The target was a HAD family hydrolase from Spiribacter.

Target sequence: MQSDRALALFDLDGTLTRRDTLSDLLVRQFGVGRCLAAGVRLSPWLLGVLVGRVHRDTAKVYVLRHFFANMPATDFEALARHYALNHLEKLLRPKAWAQLDWHRQQGHRVIVISASIADWIRPWTERLGIELLATELERRHGRITGDLAGENCRGEAKVRRLKEILNPDAYQPIHAYGDTSGDTAMLALADHPVYRGLR

Starting minibinder sequence: MSEEDARLFRVAYALMRLIAEEFKAGPVTDPRERLERVRAKLRRVEERRAAPGLSEDEREDLDAQARILEIAIAELERRLAE

The predicted pose of the binder on its target:
Amino acid sequence: MQSDRALALFDLDGTLTRRDTLSDLLVRQFGVGRCLAAGVRLSPWLLGVLVGRVHRDTAKVYVLRHFFANMPATDFEALARHYALNHLEKLLRPKAWAQLDWHRQQGHRVIVISASIADWIRPWTERLGIELLATELERRHGRITGDLAGENCRGEAKVRRLKEILNPDAYQPIHAYGDTSGDTAMLALADHPVYRGLR
Amino acid sequence: MSEEDARLFRVAYALMRLIAEEFKAGPVTDPRERLERVRAKLRRVEERRAAPGLSEDEREDLDAQARILEIAIAELERRLAE
């Protein structure tokens, strides 16, 4: 790895996109009515998150289980691919996209690092020839379980996942783009951190 | 849909919006700090409720958010008093 190659790290939800991709996908795929019914059913867990009795990763898993548990993996992958290729781009912030595309055109290594689900992002990043680190869903016997395969890719986990595929010290400069406190660890790696600057 | 079902869905919608904000925020482990975060959310909801030009749907959503946040505050205050 050449020591002069730049690295560009982008959060997805709220940074590259103007809305949360999990919520957007659920409403598009299942409709508002089913999403509201899920909110009713899951309300004790969701209230637990507000008061700090329930970890956010636990609540996220219950949401994912509610909609996707026991879905054949091929069916899940098809709906996720459809979302990634037909709806995700409509959510992109023009300024954020322009910055990502600029890094691509400069030959920089571009990596999207997201807590959202890799299956509904990866078809888009592959089409662009950029790398993705995101939260993975568990498959068992050809079906989605609703559990995570590994860590929720947020906070310190973003940095751990990044270090599994590269040594940050091999890159200069490092640019990082984030929008929330959950991006603090990623931004701390950067020579040029940008917090909420691509809106 | 019955009136009761409609009220329940309004509350669920409000809760889901509050949780979306929480999923974006960094974790808070200190119960006193969490109480202050929830109190700050309630103050912001109160300010929005006072704004002119609210539709009936917006008013109902903010009313539901306020009730949820009041419940959370009461629970947090109870736990801190123990």

Every structure and every effect on binding described here was computed, not measured.

## Variant 1: position 34

According to the prediction, mutating binder arginine 34 to tyrosine gave far worse binding than the starting design, the first incumbent. From helix 2, Arg34 had hydrogen-bonded to the backbone of target Val49 and rested against Val51 and Gly52. With tyrosine, the binder could not be placed reliably. A rigid, neutral ring probably could not reproduce the way a long, flexible arginine reaches a backbone carbonyl.

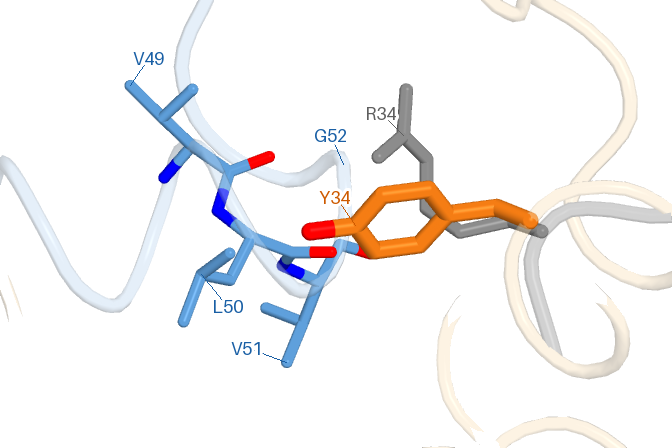
Arginine 34 to tyrosine, overlaid on the incumbent's pose, with the old side chain gray, the new one orange and target Val49 through Gly52 blue. Dashes in these pictures mark polar contacts in a single prediction; the text counts only contacts that most of the models share.

## Variant 2: positions 23 and 34

The variant combining phenylalanine 23 to leucine with arginine 34 to glycine was expected to bind more weakly than the incumbent. Binder Phe23, near the end of helix 1, had lain against target Arg56 and hydrogen-bonded to it through the backbone. No dependable arrangement emerged for the variant. Leucine offered less surface and glycine removed a side chain entirely, but their effects could not be separated.

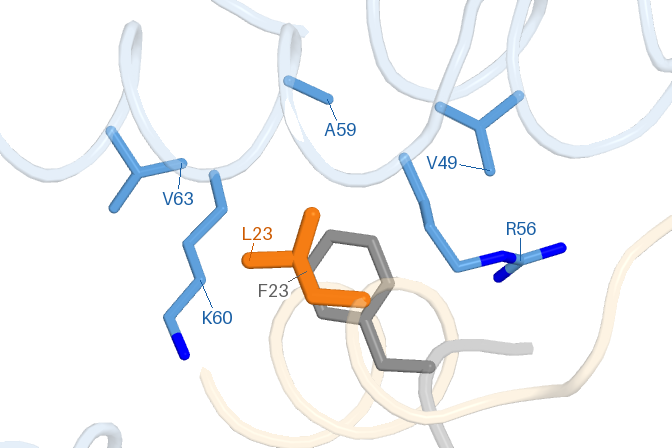
Phenylalanine 23 to leucine, with target Val49, Arg56, Ala59, Lys60 and Val63.

## Variant 3: position 12

Mutating alanine 12 to histidine was predicted to disfavour the interaction relative to the incumbent. Binder Ala12, on helix 1, had sat against Gly39 and Val40 in a target helix. Glycine lets a neighbouring helix approach closely, so there may have been room for a methyl group but not a ring. The variant's own placement was too uncertain to confirm this.

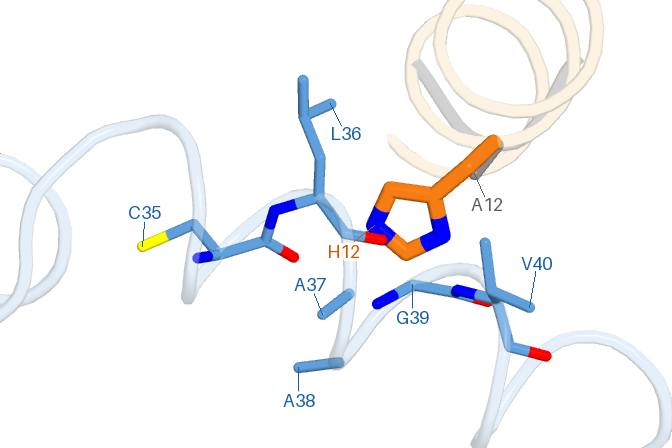
Alanine 12 to histidine, superimposed on the incumbent's pose beside target Cys35 through Val40.

## Variant 4: position 26

With glycine 26 to tryptophan, the modelled complex was likely tighter, and this variant became the incumbent. Gly26, in the binder loop after helix 1, had made a backbone hydrogen bond to target Ser181, whereas tryptophan only grazed Ser181 and Arg56. However, the backbone of binder Ala25 now bonded to Ser181, and binder Phe9 gained contact with target Ala37. The benefit may have come from restricting a flexible loop and adjusting how the binder sat, more than from the ring's own contacts.

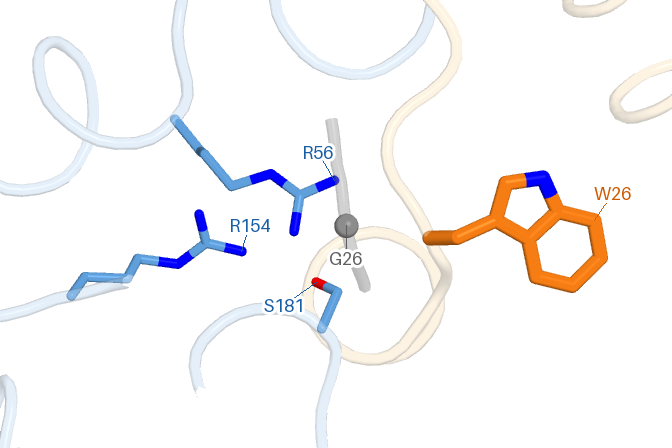
Glycine 26 to tryptophan, with target Arg56, Arg154 and Ser181.

## Variant 5: position 34

The prediction had the arginine 34 to glutamine variant binding worse than the new incumbent. In that incumbent, the hydrogen bond from binder Arg34 went to the backbone of target Leu50. Glutamine kept this bond and the contact with Val51, but no longer reached Gly52. A hydrogen bond alone therefore seemed insufficient, and arginine's length or positive charge probably contributed too.

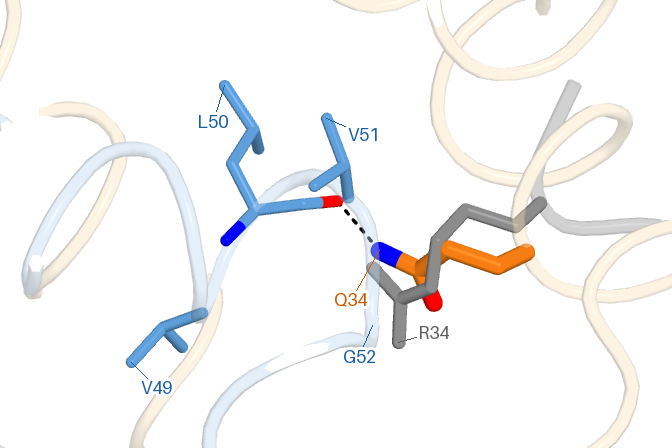
Arginine 34 to glutamine, with target Val49, Leu50, Val51 and Gly52.

## Variant 6: position 13

The tyrosine 13 to glutamate variant was expected to bind about as tightly as the incumbent, and was not carried forward. Both side chains leaned on target Leu36 from binder helix 1. Glutamate's methylene groups may have supplied enough nonpolar surface while its charge stayed in solvent, suggesting that this contact did not need an aromatic ring.

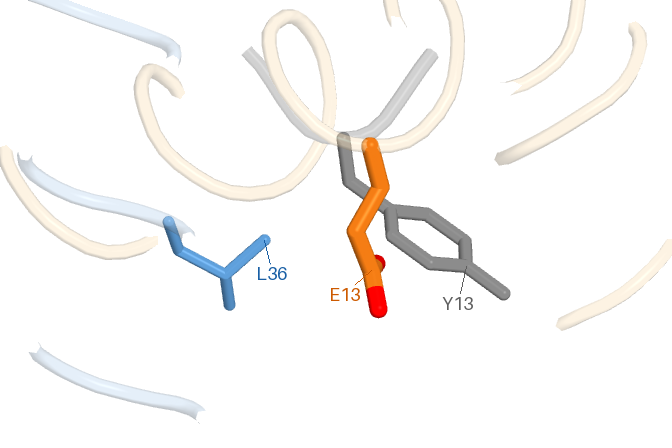
Tyrosine 13 to glutamate, beside target Leu36.

## Variant 7: positions 9 and 15

Together, phenylalanine 9 to tryptophan and leucine 15 to valine strongly disfavoured the computed interaction compared with the incumbent. On binder helix 1, Phe9 had covered target Leu36, Ala37 and Val40, while Leu15 had met Ser43 and Leu46. The variant had no well-defined binding mode. Tryptophan might have been too bulky, or valine too short and less suited to a helix, but neither mutation was tested alone.

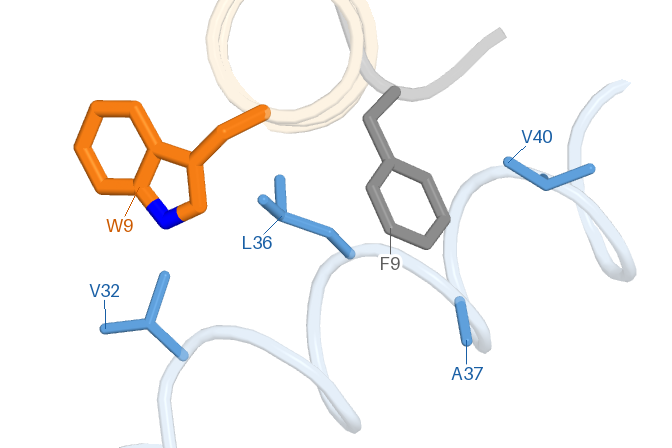
Phenylalanine 9 to tryptophan, overlaid on the incumbent's pose with target Val32, Leu36, Ala37 and Val40.

## Variant 8: positions 25 and 34

The complex bearing alanine 25 to glutamine and arginine 34 to tryptophan was predicted to be far looser than the incumbent's. The backbone of binder loop residue Ala25 had bonded to target Ser181, and Arg34 had engaged target Leu50 through Gly52. The new contacts could not be assigned with confidence. The result resembled that of tyrosine 34, making the aromatic ring a plausible cause, although glutamine could also have disturbed the loop.

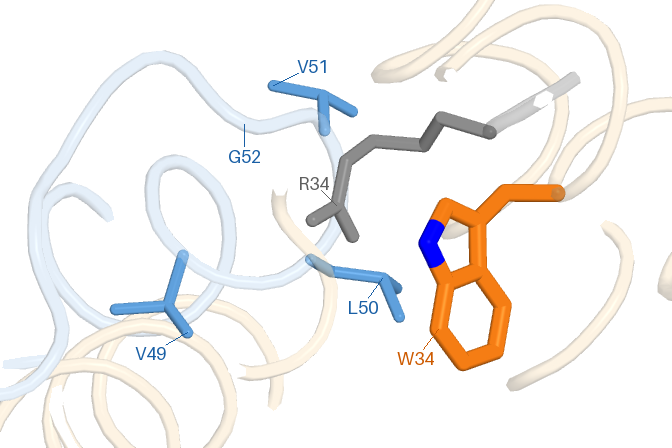
Arginine 34 to tryptophan, placed on the incumbent's pose beside target Val49 through Gly52.

## Variant 9: position 19

By the prediction, the isoleucine 19 to methionine variant bound worse than the incumbent. Binder Ile19, on helix 1, had nestled against a hydrophobic patch formed by target Leu46, Val49 and Leu50. Methionine retained Leu46 and Val49 but lost Leu50. Since both residues are nonpolar, shape was the likelier issue: a compact, branched side chain may have fitted better than a long, flexible one.

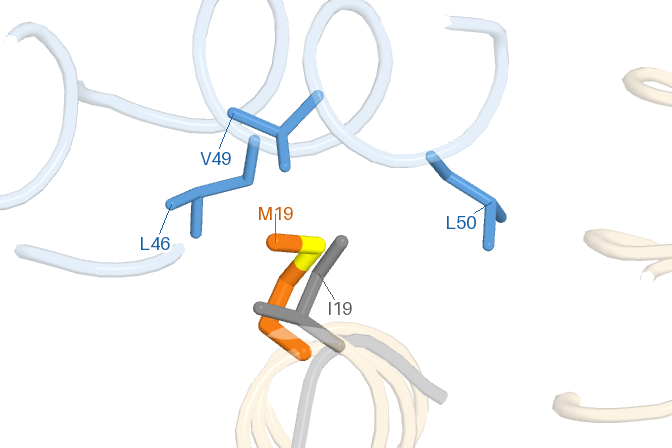
Isoleucine 19 to methionine, with target Leu46, Val49 and Leu50.

## Variant 10: positions 19 and 71

Pairing isoleucine 19 to valine with isoleucine 71 to phenylalanine was expected to give tighter binding, and both mutations entered the incumbent. Valine, branched like isoleucine but smaller, preserved the contacts with target Leu46, Val49 and Leu50. On binder helix 3, Ile71 had scarcely reached target Leu47, whereas phenylalanine settled against it. Binder Glu22 also gained contact with target Val49. Wider coverage of the hydrophobic patch was a reasonable explanation, though neither mutation could be credited individually.

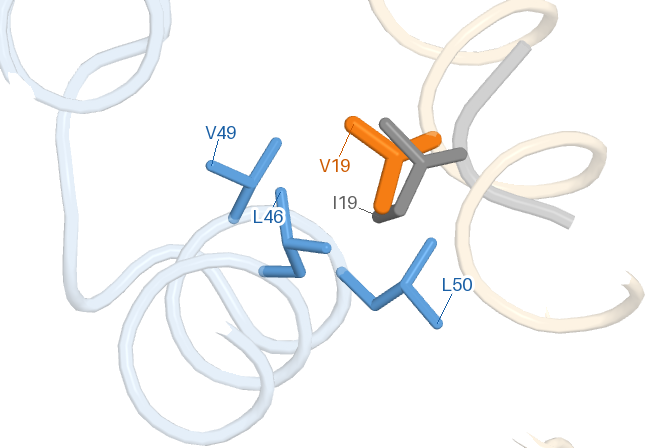
Isoleucine 19 to valine, with target Leu46, Val49 and Leu50.

## Variant 11: positions 18 and 19

With leucine 18 to glutamate and valine 19 to phenylalanine, the modelled interaction was heavily disfavoured relative to the incumbent. Binder Leu18 had touched target Leu50, and Val19 had met Leu46, Val49 and Leu50. No trustworthy complex was obtained. A charge beside these nonpolar residues, a large ring in place of valine, or both could have unseated helix 1.

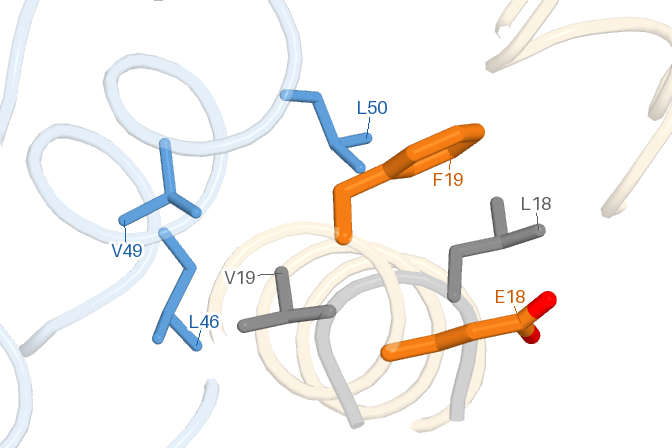
Leucine 18 to glutamate and valine 19 to phenylalanine, overlaid on the incumbent's pose with target Leu46, Val49 and Leu50.

## Variant 12: position 23

The predicted complex carrying phenylalanine 23 to methionine was likely tighter than the incumbent's, and the mutation was kept. Methionine maintained both the backbone hydrogen bond to target Arg56 and the packing against it, while binder residues 22 and 23 lost contact with target Val49. The contacts thus did not explain the gain. A flexible side chain may simply have conformed better to Arg56.

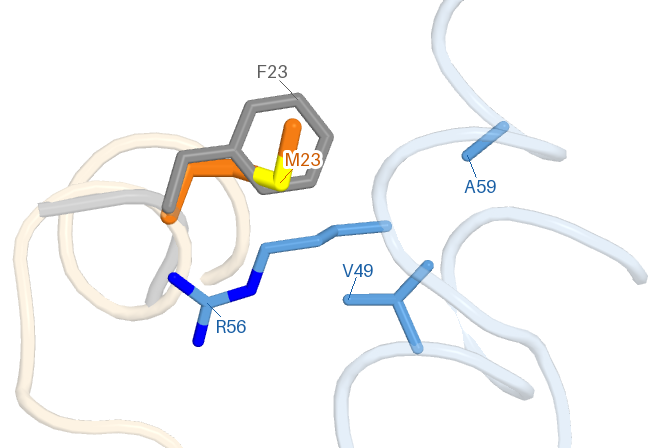
Phenylalanine 23 to methionine, with target Val49, Arg56 and Ala59.

## Variant 13: position 24

According to the prediction, the lysine 24 to serine variant bound worse than the incumbent. At the end of binder helix 1, Lys24 had lain along target Thr180 and hydrogen-bonded through its backbone to Ser181. Serine remained bonded to Ser181, but lost the backbone-to-backbone link and the Thr180 contact. Lysine's long aliphatic stem probably helped hold the backbones in alignment.

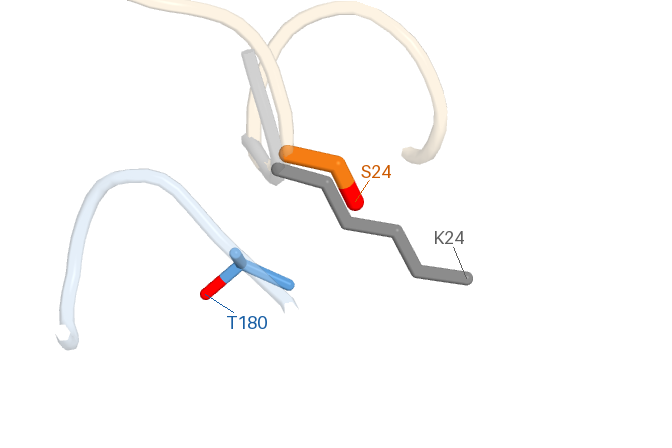
Lysine 24 to serine, beside target Thr180.

## Variant 14: position 34

The arginine 34 to proline variant was expected to bind far more weakly than the incumbent. Binder Arg34 had bonded to the backbone of target Leu50 and rested on Val51 and Gly52, whereas the variant found no convincing position on the target. Proline cannot donate that hydrogen bond, lacks arginine's reach, and may also have distorted helix 2.

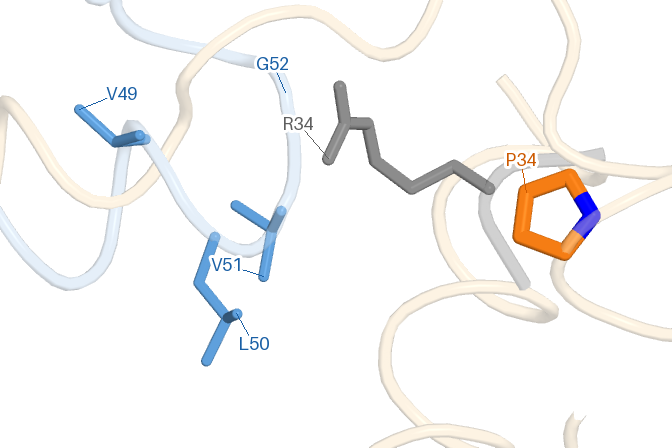
Arginine 34 to proline, superimposed on the incumbent's pose with target Val49 through Gly52.

## Variant 15: position 18

Leucine 18 to aspartate was computed to disfavour the interaction sharply relative to the incumbent. Binder Leu18 had made a nonpolar contact with target Leu50, and with aspartate the docking became uncertain. A carboxylate is costly to shield from water, and aspartate also forms helices poorly. The result suggested that glutamate 18 could have contributed to the earlier loss in variant 11.

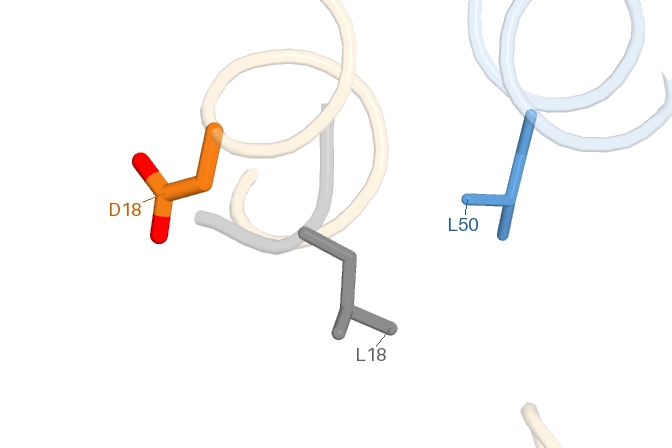
Leucine 18 to aspartate, placed on the incumbent's pose beside target Leu50.

## Variant 16: position 9

With phenylalanine 9 to proline, the modelled complex was likely looser than the incumbent's. Binder Phe9 had spanned target Leu36, Ala37 and Val40, while proline only brushed Leu36. Lost hydrophobic coverage was the simplest explanation, perhaps compounded by strain in helix 1.

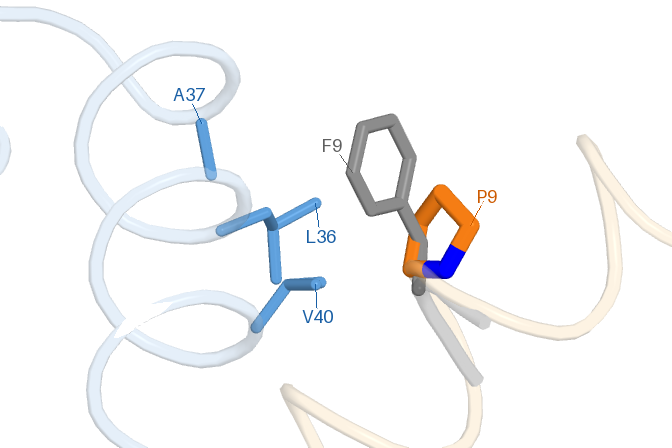
Phenylalanine 9 to proline, with target Leu36, Ala37 and Val40.

## The resulting design

The best design was variant 12, which had a confidently modelled interface and was predicted to bind far better than the start. It carried glycine 26 to tryptophan, isoleucine 19 to valine, isoleucine 71 to phenylalanine and phenylalanine 23 to methionine.

Final sequence: MSEEDARLFRVAYALMRLVAEEMKAWPVTDPRERLERVRAKLRRVEERRAAPGLSEDEREDLDAQARILEFAIAELERRLAE

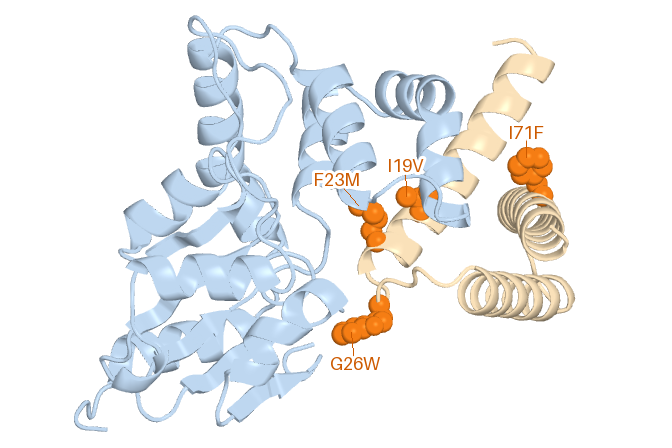
The whole final complex, with the target pale blue, the binder pale orange and the side chains that differ from the start as orange spheres.

## What the predictions favoured

The predictions favoured a nonpolar binder face against the target's helical surface from Leu36 to Leu50. It comprised an aromatic Phe9, a small Ala12, aliphatic Leu15 and Leu18, and a compact, branched residue at 19. Phe71 extended this face over target Leu47, although it was tested only alongside Val19. Binder position 13 accepted either tyrosine or glutamate.

Around that face, arginine was preferred at binder position 34, where it bonded to the target backbone, and every variant replacing it fared worse. Methionine was favoured over phenylalanine at 23, against target Arg56, and lysine over serine at 24, against Thr180. The binder backbone from 22 to 25 supplied hydrogen bonds to target Arg56 and Ser181. Tryptophan was favoured over glycine at 26, and in the final model it rested on target Ser181 and Thr184.

The single mutations argued against proline at binder positions 9 and 34, a histidine-sized side chain at 12, aspartate at 18, methionine at 19, a short side chain at 24, and tyrosine or glutamine at 34. Tryptophan 9, valine 15, glutamate 18, phenylalanine 19, leucine 23 and glutamine 25 appeared only in unfavourable pairs, so their individual effects remained open. The clearest priorities for predicted binding were to keep Arg34 and to keep acidic side chains away from target Leu50.